# Shaping a minibinder against PurS

Our target is PurS, a subunit of bacterial phosphoribosylformylglycinamidine synthase, an enzyme of purine biosynthesis. The site combines two helical stretches with neighbouring loops and a little strand, and the binder is a 93-residue miniprotein.

Target sequence: MIKANVVVKLKKDVLDPQGKALKTALSNIGFHNINQIRQGKIFDIEMDETLSDIAEEELESICQNLLANPVIEDYDIKVQKSSS

Starting binder: NNYNILYSIKAMEAELEKIGEDELELKFELTFVSGETVEFEIKFERDDVDKAREILEEILEELREEYGISMKDRRWIMEVFETAMMLKDIILQ

Folding the sequences together gives this model.
């Protein structure tokens, strides 16, 4: 059993319309010191795989094909090793 | 040729405005990787978000037919729309 954590965020140069809306809403309810908010996605994944190299290749494919939009997003994959 | 990159959306702006007593307008501006831009707006009664979503779904089908936008592009547009709807009463005080 391998556990992985995937973080997906918009590329730095891509404007985040959701973040812009959130900043405006926060300003309207009294929080004027927020310079920027950017949303991201986090996936905690459990896999029936024991080899971390194979898991990383599969997770790369999953991100490219489904979890992220590579045109506008970056992702970071962290695979938990079996030792503590 | 992988993923038809020229038809991918590389940038998006959205603006929600009050245009009447109970009428709102959500305007989108999309920029494709090719550099081409597309604008559209959704006008709807403030309390009828379901109608606004129906209108957006029709526009998304037109964008798919004309520009070939991907399911990932559709997902991004829908996420922005839902955030605007969630925040509309706070943004438009």
């Amino acid at each position: 059993m391998i556990k992985a954590n995937v973080v997906v965020k918009l590329k730095k140069d891509v404007l985040d319309p959701q973040g812009k809306a959130l900043k405006t809403a926060l300003s309207n309810i009294g929080f004027h010191n927020i310079n920027q908010i950017r949303q991201g996605k986090i996936f905690d994944i459990e896999m029936d795989e024991t080899l971390s190299d194979i898991a990383e290749e599969e997770l790369e494919s999953i991100c490219q094909n489904l979890l992220a939009n590579p045109v506008i997003e970056d992702y970071d994959i962290k695979v938990q090793k079996s030792s503590s | 040729n992988n993923y038809n990159i020229l038809y991918s959306i590389k940038a998006m702006e959205a603006e929600l405005e009050k245009i009447g007593e109970d009428e709102l307008e959500l305007k989108f501006e999309l920029t494709f990787v090719s550099g081409e831009t597309v604008e559209f707006e959704i006008k709807f009664e403030r309390d009828d978000v379901d109608k606004a979503r129906e209108i957006l779904e029709e526009i998304l089908e037109e964008l798919r037919e004309e520009y070939g936008i991907s399911m990932k592009d559709r997902r991004w547009i829908m996420e922005v729309f839902e955030t605007a709807m969630m925040l509309k009463d706070i943004i438009l005080q």

On the target, one helical stretch runs from Pro17 and Gln18 past Ala21 and Ala25 to Ile29. The other includes Gln64 and Leu66 and leads into a loop spanning Ala68 to Ile72.

The starting binder meets this surface mainly with its third helix, from Lys72 to Ile91. Its Ile5 and Ser8 also rest against target Val71, and its Met12 against target Pro17. All structures and outcomes here are computed, reflecting predicted interface quality with no experiment behind them.

## 1. Ile5Lys + Ile69Leu + Lys72Asn

We begin with Ile5Lys + Ile69Leu + Lys72Asn, which is predicted to be neutral. In the binder's first helix, position 5 loses its contact with target Val71, while loop position 69 has no steady partner either way. Shortening binder Lys72 to asparagine removes hydrogen bonds to the backbone of target Gln64 and Ala68, leaving only packing against Asn69. Those bonds seem dispensable, at least in this combination. The starting design remains the running best.

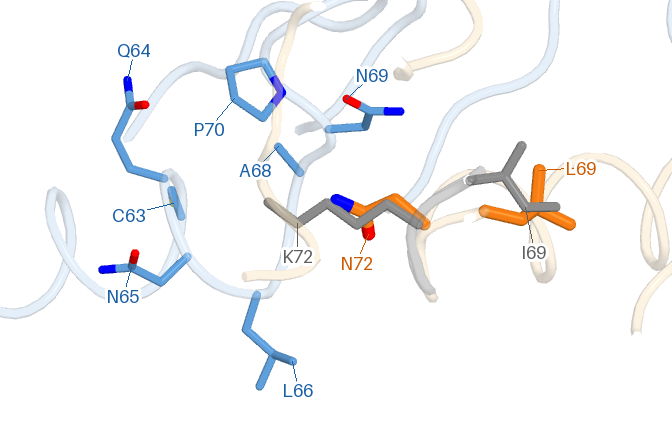
Binder swaps Lys72Asn + Ile69Leu are shown with target Gln64, Leu66, Ala68 and Asn69, with old side chains gray, new ones orange and target residues blue. Dashes in these pictures mark polar contacts in a single prediction; the description keeps to bonds found in a majority of the models.

## 2. Ala14Val

Ala14Val, in the binder's first strand, is predicted to be strongly beneficial. Alanine has no steady contact here, whereas valine just grazes target Pro17, and binder Val80 gains packing against target Gln18. These are small changes for so large an effect. Branched side chains such as valine suit strands, so the swap may steady this edge of the interface. We carry it forward.

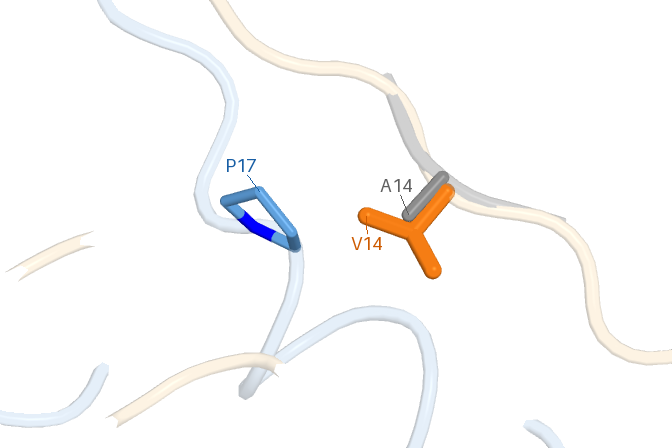
Binder swap Ala14Val is shown beside target Pro17.

## 3. Ile9Arg + Lys10Tyr + Glu79Ala

Together, Ile9Arg + Lys10Tyr + Glu79Ala are predicted to be strongly deleterious. Beforehand, binder Ile9 and Lys10, at the entrance to the first strand, brush target Val71 and Ile72, and binder Glu79 brushes target Gln18 and Lys41. The variant cannot be placed reliably on the target, so we have no new contacts to read. Putting arginine near a hydrophobic patch, or removing an acid near lysine, could each contribute. We keep none of them.

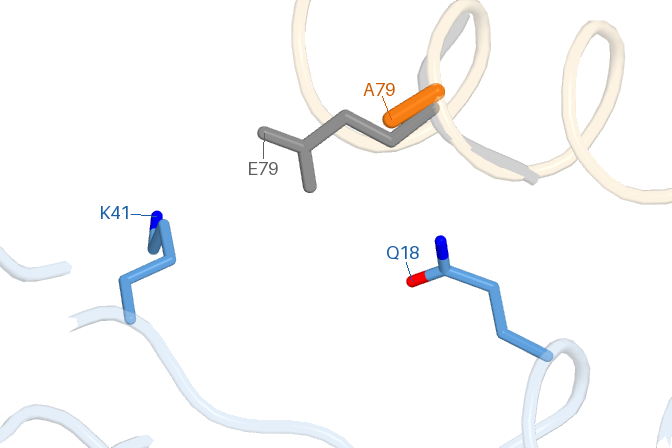
Binder swap Glu79Ala is overlaid on the earlier design's pose, near target Gln18 and Lys41.

## 4. Lys72His + Leu87Trp + Gln93Ile

Next comes Lys72His + Leu87Trp + Gln93Ile, predicted to be deleterious. From the third helix, binder Leu87 fits against target Ala21, Leu22 and Ala25, but tryptophan keeps only Leu22. The swaps at binder positions 72 and 93 give up hydrogen bonds to the backbone of target Gln64 and Asn28, respectively, and binder Ile91 loses target Thr24. Since position 72 tolerates greater losses in variant 1, the bulky tryptophan is a plausible, unproven culprit. The running best stands.

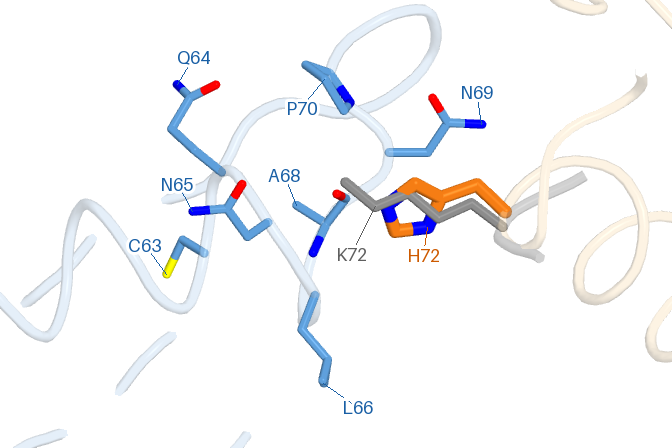
Binder swap Lys72His is shown with the target segment from Cys63 to Pro70.

## 5. Glu57Met + Val80Thr + Ala84Tyr

The combination Glu57Met + Val80Thr + Ala84Tyr is predicted to be beneficial. In the third helix, binder Ala84 has no steady partner, but tyrosine reaches across to pack against target Ala21 and hydrogen-bond to the backbone of Pro17. Binder Thr80, similar in shape to valine, keeps target Pro17 and Gln18, while position 57 in the second helix stays out of contact.

Binder Val14 now also packs against target Pro17 and makes a backbone hydrogen bond to Lys20. Tyrosine's ring and hydroxyl offer a tempting explanation, though no variant isolates it. All three swaps join the running best.

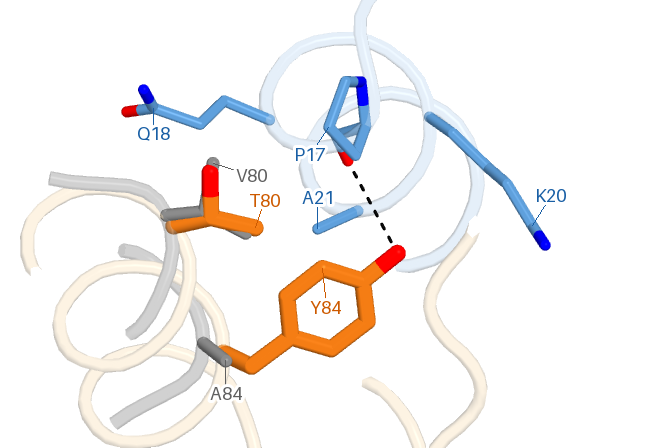
Binder swaps Val80Thr + Ala84Tyr are shown with target Pro17, Gln18, Lys20 and Ala21.

## 6. Val14Glu

Back in the first strand, Val14Glu is predicted to be strongly deleterious. Glutamate keeps valine's contacts with target Pro17 and Lys20, and even adds a salt bridge to that lysine. Elsewhere, however, binder Thr80 loses target Gln18, and binder Tyr84 loses its hydrogen bond to target Pro17. The longer, charged side chain may disturb its surroundings by more than an ion pair repays. We keep valine.

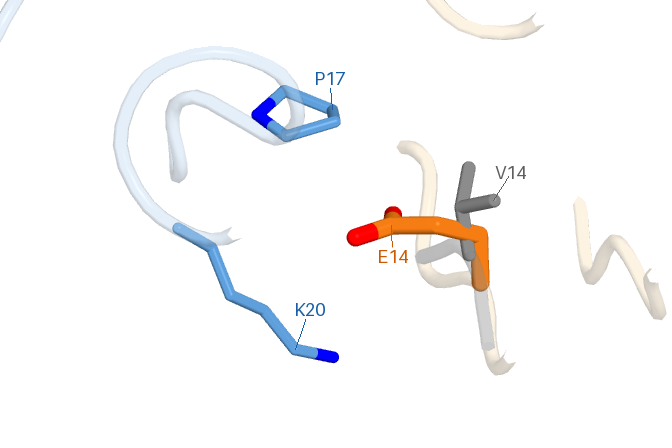
Binder swap Val14Glu is shown with target Pro17 and Lys20.

## 7. Glu79Tyr + Thr83Ile + Ile91Val

Glu79Tyr + Thr83Ile + Ile91Val, all in the third helix, is predicted to be strongly deleterious. In the running best, binder Glu79 grazes target Gln18 and binder Thr83 hydrogen-bonds to it, while binder Ile91 lies against target Ala21 and Thr24. Isoleucine lacks threonine's hydroxyl, and valine shortens the reach at position 91. Either might matter, but the variant yields no trustworthy arrangement of the complex, and we set it aside.

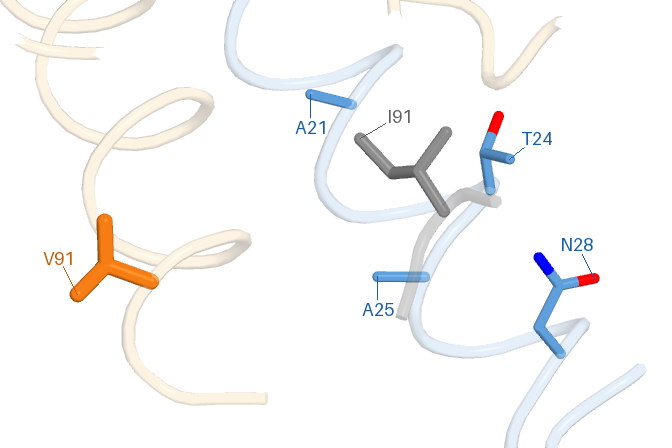
Binder swap Ile91Val is overlaid on the earlier design's pose, with target Ala21, Thr24, Ala25 and Asn28.

## 8. Asp73Leu + Leu87Met + Leu92Val

Along the same helix, Asp73Leu + Leu87Met + Leu92Val is predicted to be strongly deleterious. Binder Met87 keeps leucine's partners, target Ala21, Leu22 and Ala25, and position 92 has no steady contact before or after. Binder position 73 loses a faint touch on target Asn69, and binder Thr80 comes away from target Pro17. These contacts do not readily explain so large a drop. The running best is unchanged.

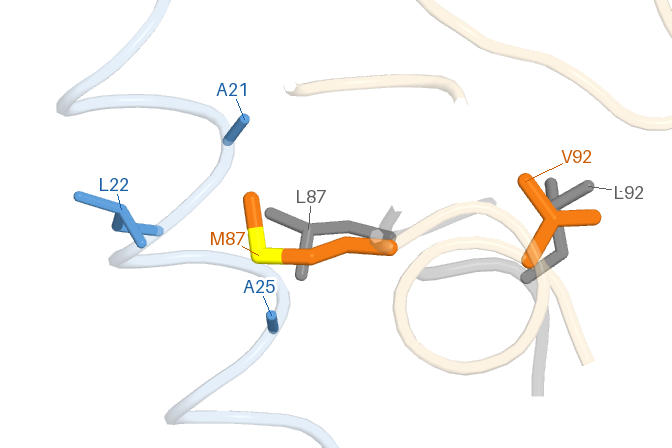
Binder swaps Leu87Met + Leu92Val are shown with target Ala21, Leu22 and Ala25.

## 9. Lys10Phe + Met12Phe + Thr83Tyr

Lys10Phe + Met12Phe + Thr83Tyr introduces three aromatic rings and is predicted to be strongly deleterious. In the binder's first strand, position 10 stays marginal and position 12 keeps target Pro17, but binder Val14 loses that proline. Binder Tyr83 trades the hydrogen bond to target Gln18 for one to Gln39 and adds packing against Leu22. Binder Asp73 and Thr80 gain hydrogen bonds too. Crowding near target Pro17 and Gln18 may outweigh these additions, and we leave the variant behind.

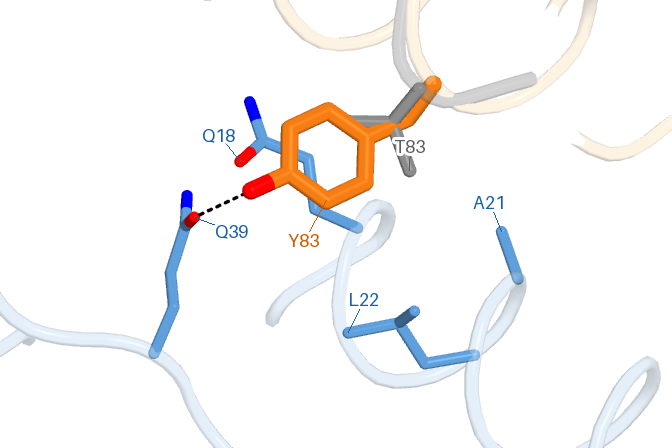
Binder swap Thr83Tyr is shown with target Gln18, Ala21, Leu22 and Gln39.

## 10. Ser8Thr

A single added methyl group, Ser8Thr, is predicted to be deleterious. Both side chains sit in a binder loop against target Val71, so the contacts offer no explanation. Perhaps branching suits the loop's shape less well. Serine stays.

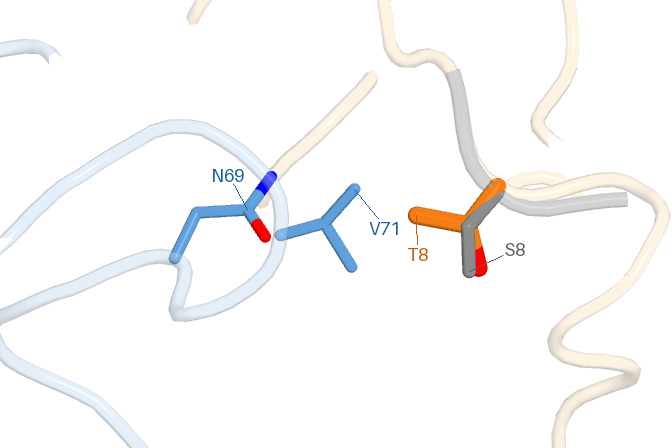
Binder swap Ser8Thr is shown beside target Asn69 and Val71.

## 11. Met12Phe + Trp76Tyr + Thr80Trp

Now take Met12Phe + Trp76Tyr + Thr80Trp, which is predicted to be strongly deleterious. All three original binder residues touch target Pro17, and Trp76 also spans the target's Val14 and Ile72. The variant finds no dependable placement. Shrinking one side chain while enlarging two others probably spoils the fit around the proline, though we cannot apportion the blame. The running best holds.

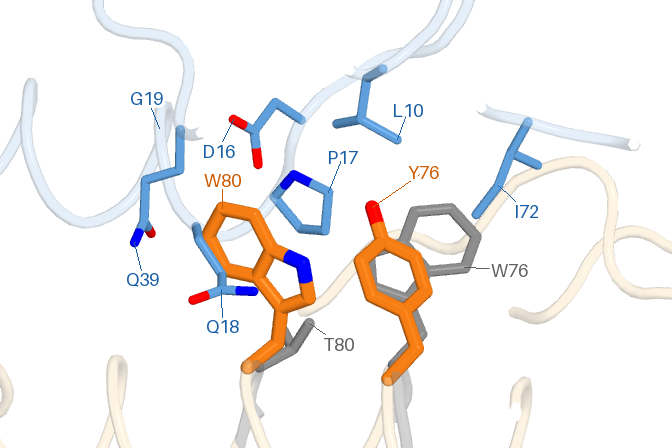
Binder swaps Trp76Tyr + Thr80Trp are overlaid on the earlier design's pose, with target residues including Pro17, Gln18 and Ile72.

## 12. Met71Phe + Met86Leu + Ile91Met

In the third helix, Met71Phe + Met86Leu + Ile91Met is predicted to be beneficial. Binder Phe71 lays a ring against target Leu66, where methionine has no steady contact. Binder Met91 keeps target Ala21, Thr24 and the backbone hydrogen bond to Asn28, while its flexible chain also reaches Ala25. Position 86 stays out of contact, and binder Tyr84 gains packing against target Pro17. Extra hydrophobic coverage at both ends of the helix is a reasonable explanation. We carry all three forward.

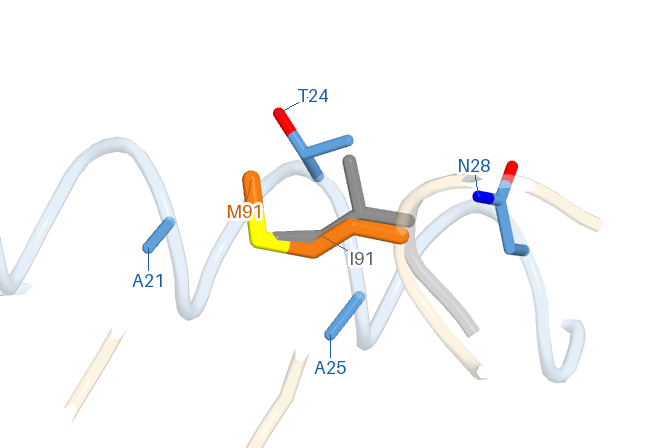
Binder swap Ile91Met is shown with target Ala21, Thr24, Ala25 and Asn28.

## 13. Lys10Met

On its own, Lys10Met is predicted to be neutral. Either side chain at this strand position only skims the target's Val14, Val71 and Ile72. Removing the charge brings no closer packing, which suggests that the position is peripheral. The running best keeps lysine.

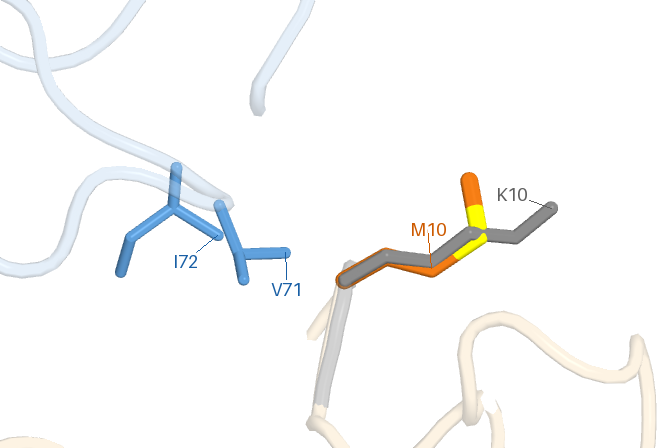
Binder swap Lys10Met is shown near target Val71 and Ile72.

## 14. Phe71Trp

Enlarging a ring with Phe71Trp is predicted to be neutral. Tryptophan rests against target Leu66 just as phenylalanine does, while neighbouring binder Lys72 exchanges packing against target Asn65 for a hydrogen bond to its backbone. The smaller ring apparently covers the leucine well enough, and we retain it.

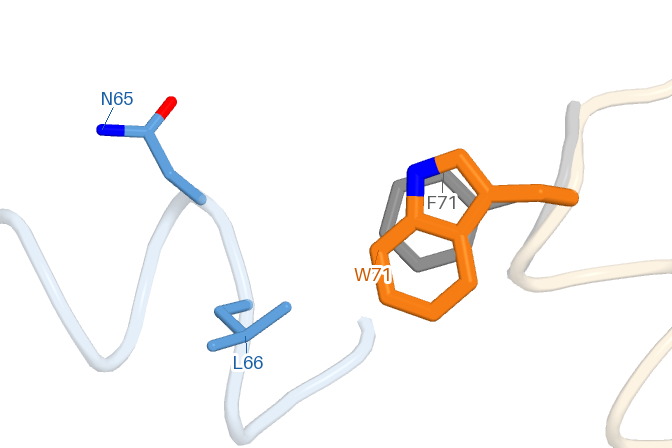
Binder swap Phe71Trp is shown with target Asn65 and Leu66.

## 15. Val33Met + Thr83Ile + Ile90Lys

The variant Val33Met + Thr83Ile + Ile90Lys is predicted to be strongly deleterious. Binder Met33, in a loop, firms up a faint contact with target Val71. Binder Lys90 keeps target Ala25 and Asn28 and adds Ile29, but brings a charge to a largely nonpolar patch. Binder Ile83 still touches target Gln18 without hydrogen-bonding to it, although binder Thr80 now makes such a bond. Every variant that replaces Thr83 fares badly, which hints at its importance, but each carries other swaps. We adopt none of these.

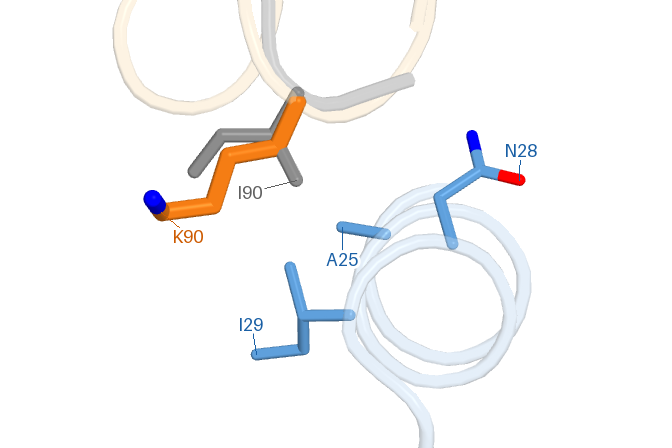
Binder swap Ile90Lys is shown with target Ala25, Asn28 and Ile29.

## 16. Glu15Asp

Glu15Asp shortens an acid in the binder's first strand and is predicted to be neutral. Both residues form a salt bridge with target Lys20, whose flexible side chain can presumably absorb the difference in length. Glutamate stays.

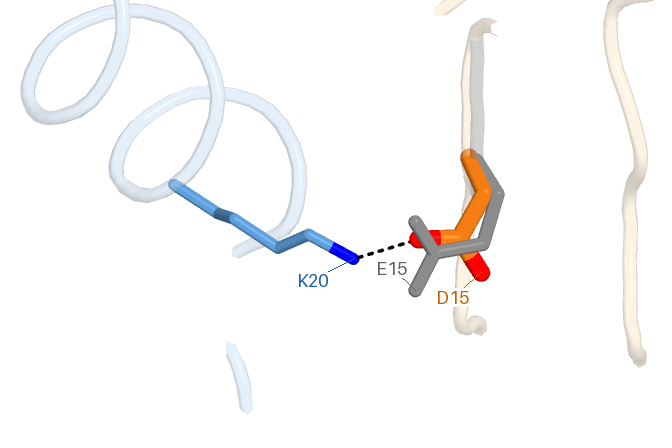
Binder swap Glu15Asp is shown beside target Lys20.

## What PurS wants from a binder

The best design overall is variant 12, carrying Ala14Val + Glu57Met + Met71Phe + Val80Thr + Ala84Tyr + Met86Leu + Ile91Met. It is predicted to be far better than the start, and its interface is modelled with confidence.

Final binder: NNYNILYSIKAMEVELEKIGEDELELKFELTFVSGETVEFEIKFERDDVDKAREILMEILEELREEYGISFKDRRWIMETFETYMLLKDIMLQ

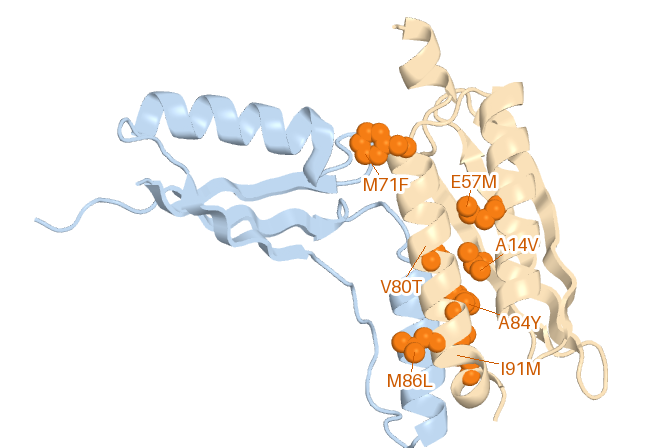
The whole final complex is shown with the target pale blue, the binder pale orange and side chains that differ from the start as orange spheres.

The predictions favor a close fit around target Pro17, supplied by binder Met12, Val14, Trp76, Thr80 and Tyr84. The clearest evidence is at position 14, where compact, hydrophobic valine does far better than alanine or glutamate. Support for Tyr84's ring and hydroxyl, and for a small hydrogen-bonding residue at binder position 83 facing target Gln18, comes only from combined swaps.

Along the target's Ala21 to Ala25 face, the predictions favor nonpolar, nonaromatic side chains: binder Leu87, Ile90 and Met91. At the helix's other end, phenylalanine or tryptophan at binder position 71 covers target Leu66. Either acid at binder position 15 pairs with target Lys20, and serine is preferred to threonine at position 8. Binder positions 10 and 72 appear more forgiving.

The predictions argue against combinations that put bulky rings at binder positions 12, 80, 83 or 87, or that remove Thr83. They also give no reliable reward for an extra salt bridge or hydrogen bond, and favor designs that preserve the fit around target Pro17 and Gln18.